User: The target is a DUF2007 domain-containing protein from Brevibacillus.

Target sequence: MAAIIALFRDEQEAQQVIRQLVLESAIQSITFLHGHDHHAMPGHPDSSISDALHRQGFAAEQCASCMQALGDGRAAVLLECDDAADMLVALHSYGVRNYHMA

Starting minibinder: MELSEEEKRKVIKFMIDIMRTILEDSKSEEEADAMFEQVLDHLEKRLGLSPEFVEILKEQYRELKAAFREAKQ

Modelled complex:
């Protein structure tokens, strides 16, 4: 099982690409990451996402990159698959260059 | 079965993009090398790449890896 975070300009782009990847690749899990649900709370808006990414094996720098993208209003999608190399090839064939591998 | 010269050029360009991303995102050179080998193996099998072309791609990877090391000094 491999984990990849793919970063997109917005959720519309993310949805368009993910729809195609699902048709062409063996994806085990797709999780759209949203940084919005801590909007009312003091002080720790992103800890549950960051903790989950860390548990998936992403380095601190990779987690920070993802959280920065979400803070900028971009979209991030967590992909879990059995074959990371196949997923990288698929991502690149759709022009996705911003991603992190666990 | 055999790739045309234009098809080879497209594969090289595609692979260089993947190589750059692997080198930028990997936590170590060992991790980058392992991912590159897996990607190359997948493409070799799917496209029927000749051993000679596979060696060209490996050489391109070695050159790009050396350039990444130099940029990090």
């Amino acid at each position: 099982m491999a984990a990849i975070i793919a970063l997109f300009r917005d959720e519309q782009e993310a949805q368009q690409v993910i729809r195609q990847l699902v048709l062409e690749s063996a994806i085990q899990s797709i999780t759209f990451l949203h940084g919005h649900d801590h909007h009312a709370m003091p002080g720790h808006p992103d800890s549950s996402i960051s903790d989950a990414l860390h548990r998936q094996g992403f380095a601190a720098e990779q987690c920070a990159s993802c959280m920065q993208a979400l803070g900028d209003g971009r979209a991030a999608v967590l992909l879990e698959c059995d074959d990371a190399a196949d997923m990288l090839v698929a991502l690149h064939s759709y022009g996705v260059r911003n991603y992190h591998m666990a | 079965m055999e790739l045309s010269e234009e098809e080879k050029r497209k594969v090289i360009k595609f692979m260089i993009d993947i190589m750059r991303t692997i080198l930028e995102d990997s936590k170590s050179e060992e991790e980058a090398d392992a991912m590159f080998e897996q990607v190359l193996d997948h493409l070799e099998k799917r496209l029927g790449l000749s051993p000679e072309f596979v060696e060209i791609l490996k050489e391109q990877y070695r050159e790009l890896k050396a350039a990444f090391r130099e940029a990090k000094q």

All structures and changes in binding discussed here are computer predictions, not laboratory measurements.

The first variant is H42K. In the binder's second helix, His42 rests against the target's Asp86. What happens?

Model: Predicted binding is much stronger, and this becomes the baseline. Lys42 lies against the target's Ala85 and Asp86 and forms a salt bridge with Asp83. A long, positive side chain probably suits this acidic patch, outweighing a few contacts lost elsewhere.

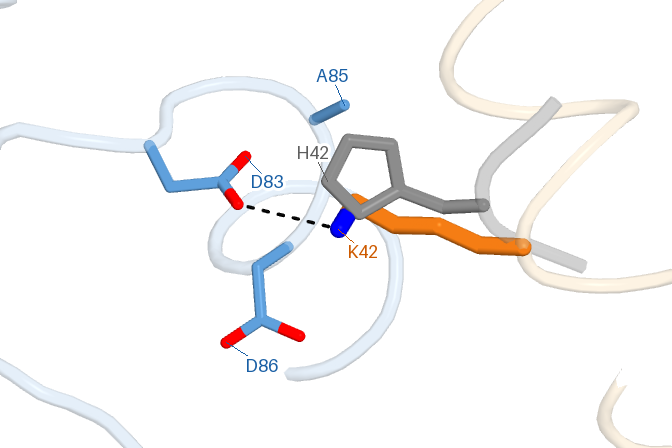
H42K beside the target's Asp83, Ala85 and Asp86, with the old side chain gray, the new one orange and target residues blue. In every panel, a dashed line is a polar contact in that particular model; the description keeps to bonds found in a majority of the models.

User: What about D25S/E31D? Asp25, in the first helix, touches the target's His100 and Met101 and hydrogen-bonds to Gln62 and the Met101 backbone. Glu31, in the second, grazes the target's Ala102.

Model: The calculation strongly disfavors it. Ser25 makes hydrogen bonds to the target's Gln62 and Tyr99 but leaves His100 and Met101, while Asp31 has no lasting contact. Serine may be too short, though the two swaps aren't separated.

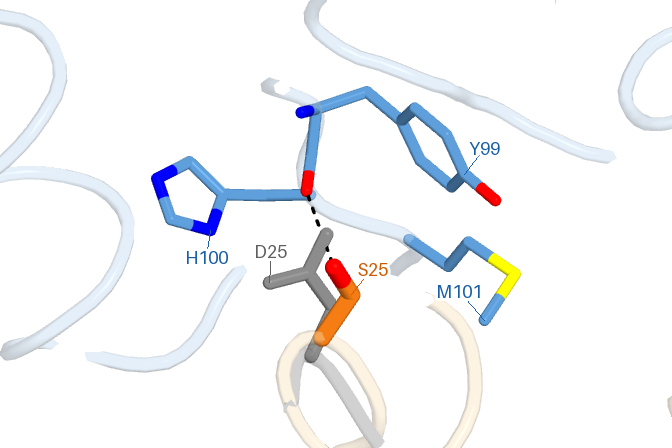
D25S near the target's Tyr99, His100 and Met101, with the old binder laid onto the new pose.

User: Next is F14L/D17R/I18F/R46M. In the first helix, Phe14 touches the target's Val89 and His92, and Ile18 its His92. Asp17 and Arg46 form salt bridges with the target's Arg97 and Asp86, respectively.

Model: Predicted binding is far weaker, with no reliable placement of the binder. Removing both charge pairs and setting Arg17 opposite the target's Arg97 could contribute.

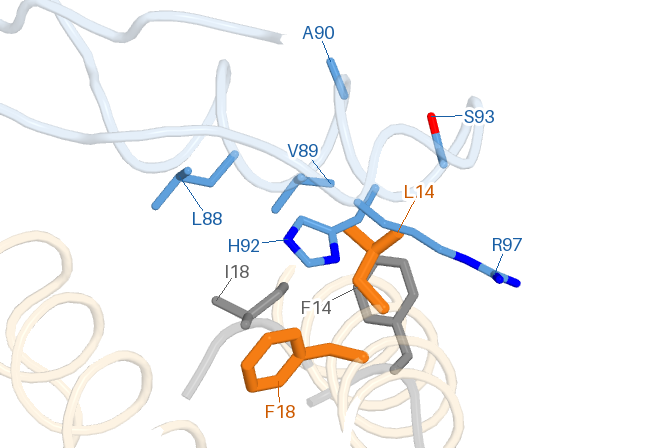
F14L and I18F with the target's Leu88, Val89, Ala90, His92, Ser93 and Arg97.

User: And Q38E/K42Y/K45R/Q60R? Gln38 brushes the target's Ala85, and Lys42 pairs with its Asp83. The binder's Lys45 and Gln60 make no stable contact.

Model: This variant is heavily disfavored by the calculation, and its binding mode is uncertain. Trading away a positive charge and adding a negative one near the target's acidic patch is a plausible cause.

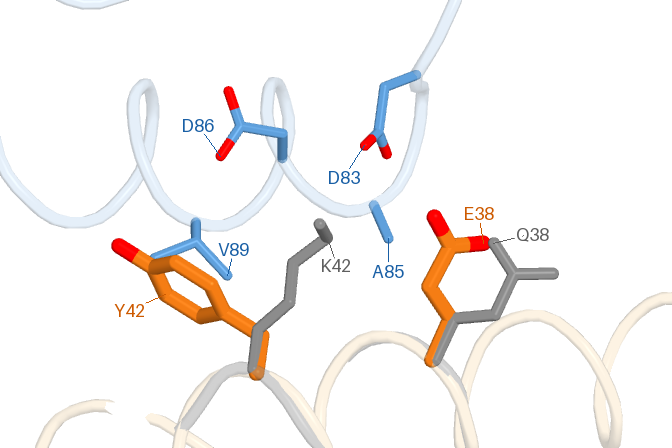
K42Y and Q38E near the target's Asp83, Ala85, Asp86 and Val89, with the variant laid onto the baseline's pose.

User: How does F14L fare alone? Phe14 sits against the target's Val89 and His92.

Model: Predicted binding is weaker. Leu14 keeps His92 but loses Val89, which the binder's Leu43 now touches. The broad phenyl ring seems better able to span both.

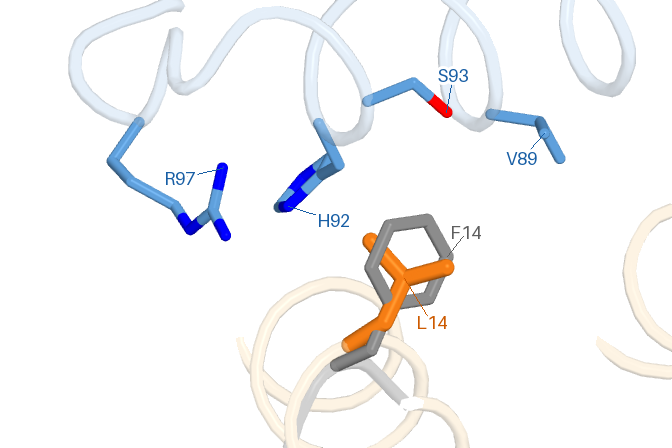
F14L with the target's Val89, His92, Ser93 and Arg97.

User: F14N/R46G replaces that ring and the arginine paired with the target's Asp86. What follows?

Model: Much weaker predicted binding. Asn14 hydrogen-bonds to the target's Arg97 instead of covering Val89 and His92, and Gly46 makes no steady contact. The lost packing, the lost salt bridge and glycine's tendency to loosen helices may all matter.

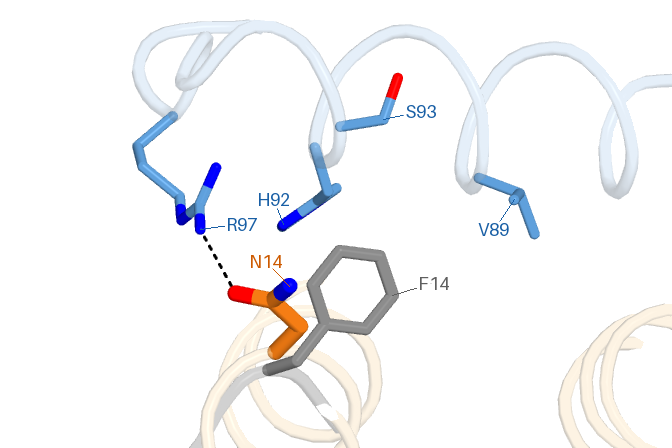
F14N with the target's Val89, His92, Ser93 and Arg97.

User: What about K42Y by itself? Lys42 touches the target's Ala85 and Asp86 and pairs with Asp83.

Model: The calculation disfavors it by a wide margin. Tyr42 lies against the target's Ala85, Asp86 and Val89 and hydrogen-bonds to Asp86. However, the Asp83 salt bridge disappears, as does the one from the binder's Arg46 to Asp86. Charge appears to matter more here than added packing.

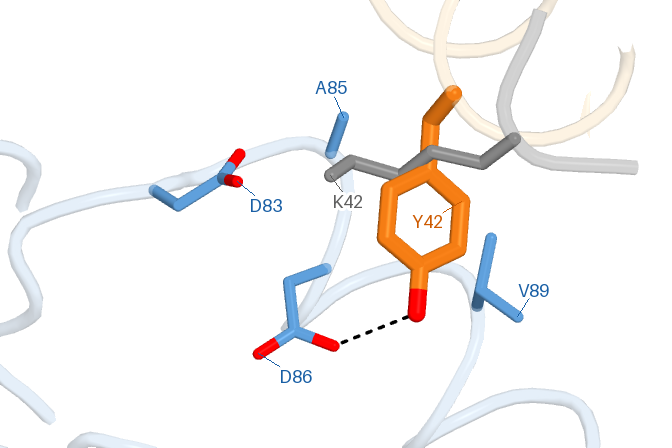
K42Y with the target's Asp83, Ala85, Asp86 and Val89.

User: Consider F14Q/D25I/V39I/K42L. Val39, in the second helix, touches the target's Ala85. Phe14 covers its Val89 and His92, Asp25 bonds to its Gln62 and Met101, and Lys42 to its Asp83.

Model: Predicted binding is far weaker, and no trustworthy complex emerges. The variant gives up a ring, a hydrogen-bonding side chain and a charge pair together, so no single swap can be blamed.

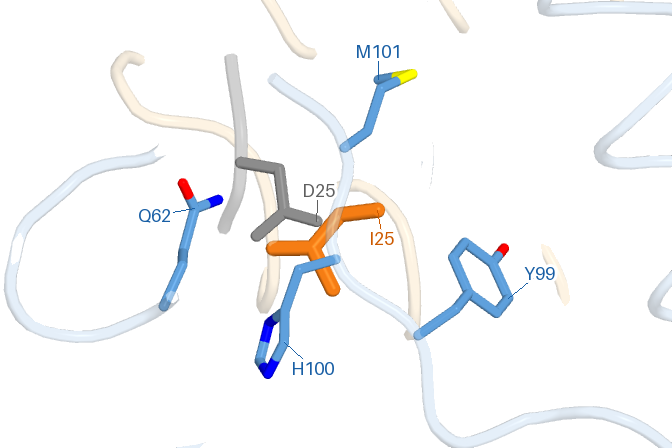
D25I with the target's Gln62, Tyr99, His100 and Met101.

User: And F14D, which puts an acid where the ring meets the target's Val89 and His92?

Model: It is disfavored by the calculation. Asp14 gains a salt bridge with the target's Arg97 but loses both ring contacts. As with leucine, failing to cover that surface is the likely cost.

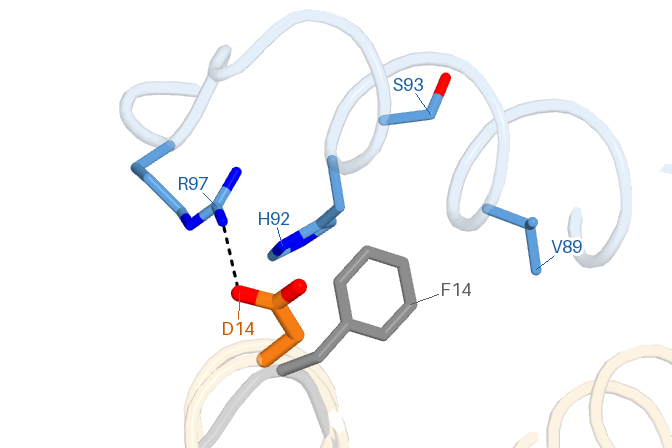
F14D with the target's Val89, His92, Ser93 and Arg97.

User: Next is F14M/I18V/E31Q/V39Y. Phe14 and Ile18 share the target's His92, Glu31 skims its Ala102, and Val39 meets its Ala85.

Model: Predicted binding is much weaker, without a dependable pose. Losing the ring at 14 may hurt, and tyrosine may be too bulky at 39, but there are no reliable contacts to check.

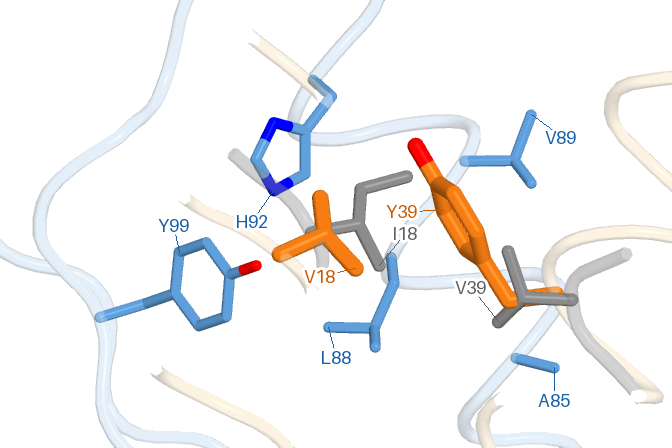
V39Y and I18V with the target's Ala85, Leu88, Val89, His92 and Tyr99.

User: What does E31Y/V39R do? Those residues lie at the target's Ala102 and Ala85, respectively, the first only just in contact.

Model: The calculation strongly disfavors it and cannot place the binder with confidence. Arginine might crowd the small nonpolar spot that valine fills, though Tyr31 could also be responsible.

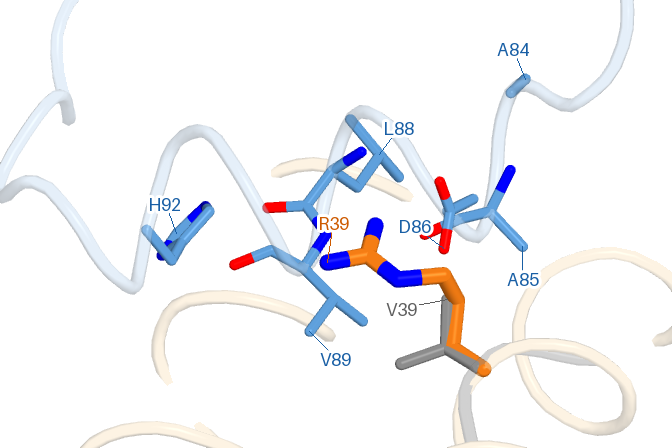
V39R near the target's Ala84, Ala85, Asp86, Leu88, Val89 and His92, with the variant laid onto the baseline's pose.

User: And D17P/K42Y? Asp17 pairs with the target's Arg97, and Lys42 with its Asp83.

Model: Here predicted binding is far weaker, and the arrangement is unresolved. K42Y is already costly alone. Proline removes another charge and may distort the first helix.

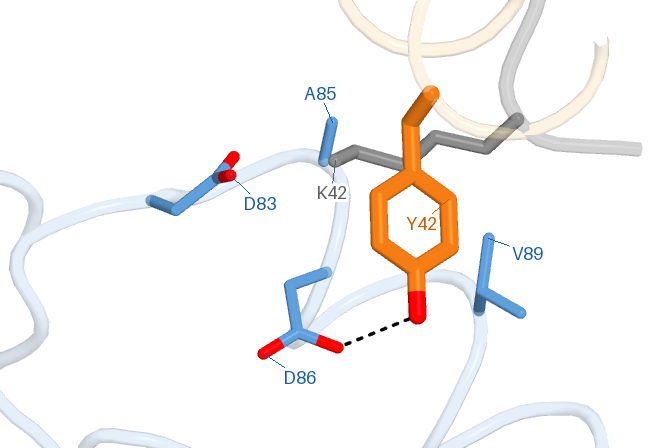
K42Y with the target's Asp83, Ala85, Asp86 and Val89.

User: How about T21N/M35L? Thr21, in the first helix, touches the target's Tyr99. Met35, in the second, lies on its Ala84, Ala85 and Leu88.

Model: The calculation favors this pair, making it the new baseline. Asn21 stays against the target's Tyr99 and hydrogen-bonds to it, to His92 and to the Arg97 backbone. Leu35 keeps methionine's contacts and adds the target's Met101. An amide that both donates and accepts hydrogen bonds could help, as could a snugger nonpolar fit.

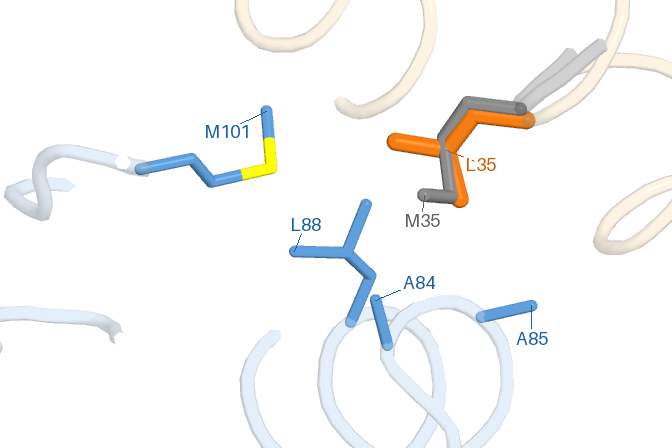
M35L with the target's Ala84, Ala85, Leu88 and Met101.

User: Now D17T/K27M/E31Y/L35V. Asp17 pairs with the target's Arg97, and Lys27, in a loop, bonds to its Gly57 backbone. Glu31 grazes its Ala102, and Leu35 fills the nonpolar patch just described.

Model: Predicted binding is much weaker, with no credible docking. Two polar links are removed and valine has less reach than leucine, but their separate effects are unknown.

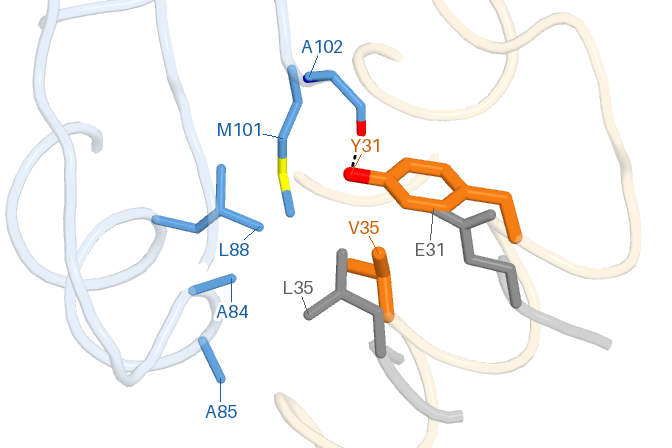
L35V and E31Y with the target's Ala84, Ala85, Leu88, Met101 and Ala102.

User: What of I16T/E24A/D25E/E31A? Ile16 and Glu24 have no lasting target contact, and Glu31 hardly reaches the target's Ala102. Asp25 engages its Gln62, His100 and Met101.

Model: Predicted binding is stronger, so all four swaps join the baseline. Glu25 keeps aspartate's contacts and adds a hydrogen bond to the target's His100, perhaps through its extra length. Thr16, Ala24 and Ala31 make no steady contact, yet they may contribute, for instance by reducing negative charge.

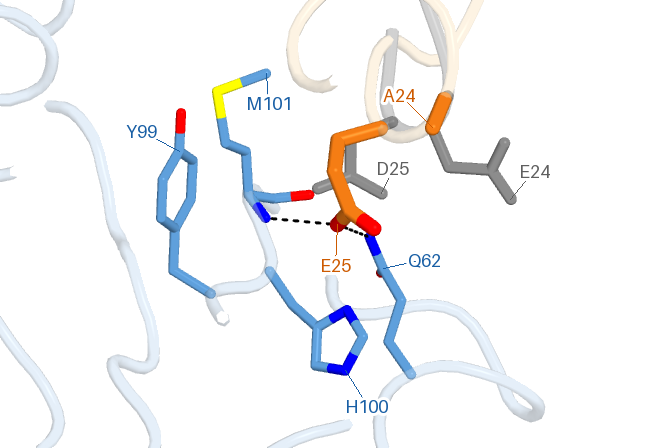
D25E and E24A with the target's Gln62, Tyr99, His100 and Met101.

User: And F14H/I22Q/E25F/L35V? Phe14 now touches the target's Val89, His92 and Ser93. Ile22 and Leu35 both meet its Leu88, and Glu25 bonds to its Gln62, His100 and Met101.

Model: It is strongly disfavored by the calculation, with no convincing bound position. Phenylalanine cannot make glutamate's side-chain hydrogen bonds, and the other swaps probably erode nonpolar packing.

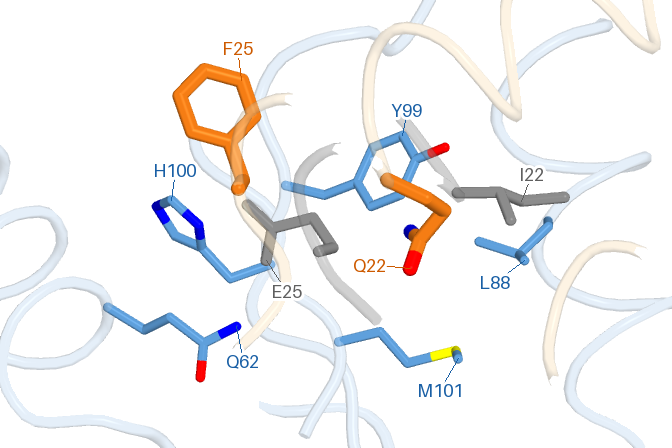
E25F and I22Q with the target's Gln62, Leu88, Tyr99, His100 and Met101.

User: Which design comes out best overall?

Model: The one carrying I16T/T21N/E24A/D25E/E31A/M35L/H42K. Its modelled interface is confident, and its predicted binding is much stronger than the starting design's.

Final sequence: MELSEEEKRKVIKFMTDIMRNILAESKSEEAADALFEQVLDKLEKRLGLSPEFVEILKEQYRELKAAFREAKQ

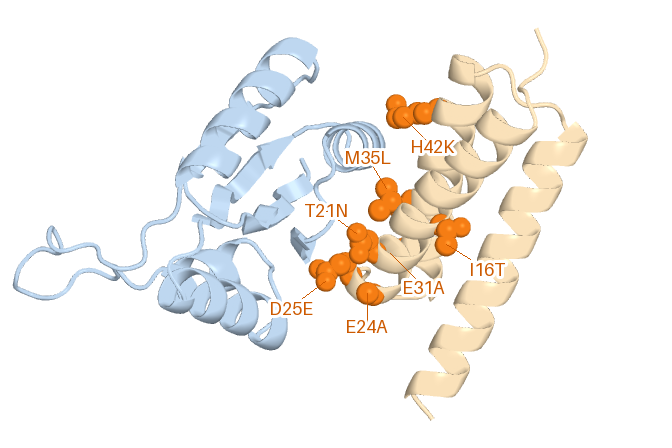
The final complex, with the target pale blue, the binder pale orange and side chains that differ from the start as orange spheres.

User: What does this target want from a binder?

Model: The predictions favor a nonpolar center with matched polar groups around it. On the target's helical face, the binder's Phe14 covers Val89, His92 and Ser93. Its Ile18, Ile22, Leu35 and Val39 add packing against the target's His92, Leu88, Ala84 and Ala85.

The target's Asp83 and Asp86 suit positive side chains at binder positions 42 and 46, and its Arg97 pairs with an acid at 17. Along the target's Tyr99 to Met101 strand, the favored design has hydrogen-bonding Asn21 and Glu25.

The clearest evidence comes from single swaps: lysine beats histidine and tyrosine at 42, and phenylalanine beats leucine and aspartate at 14. Variants with bulky residues at 39, valine at 35, no acid at 17 or 25, or no arginine at 46 are also disfavored, so these changes look best avoided, although each appears only alongside other swaps.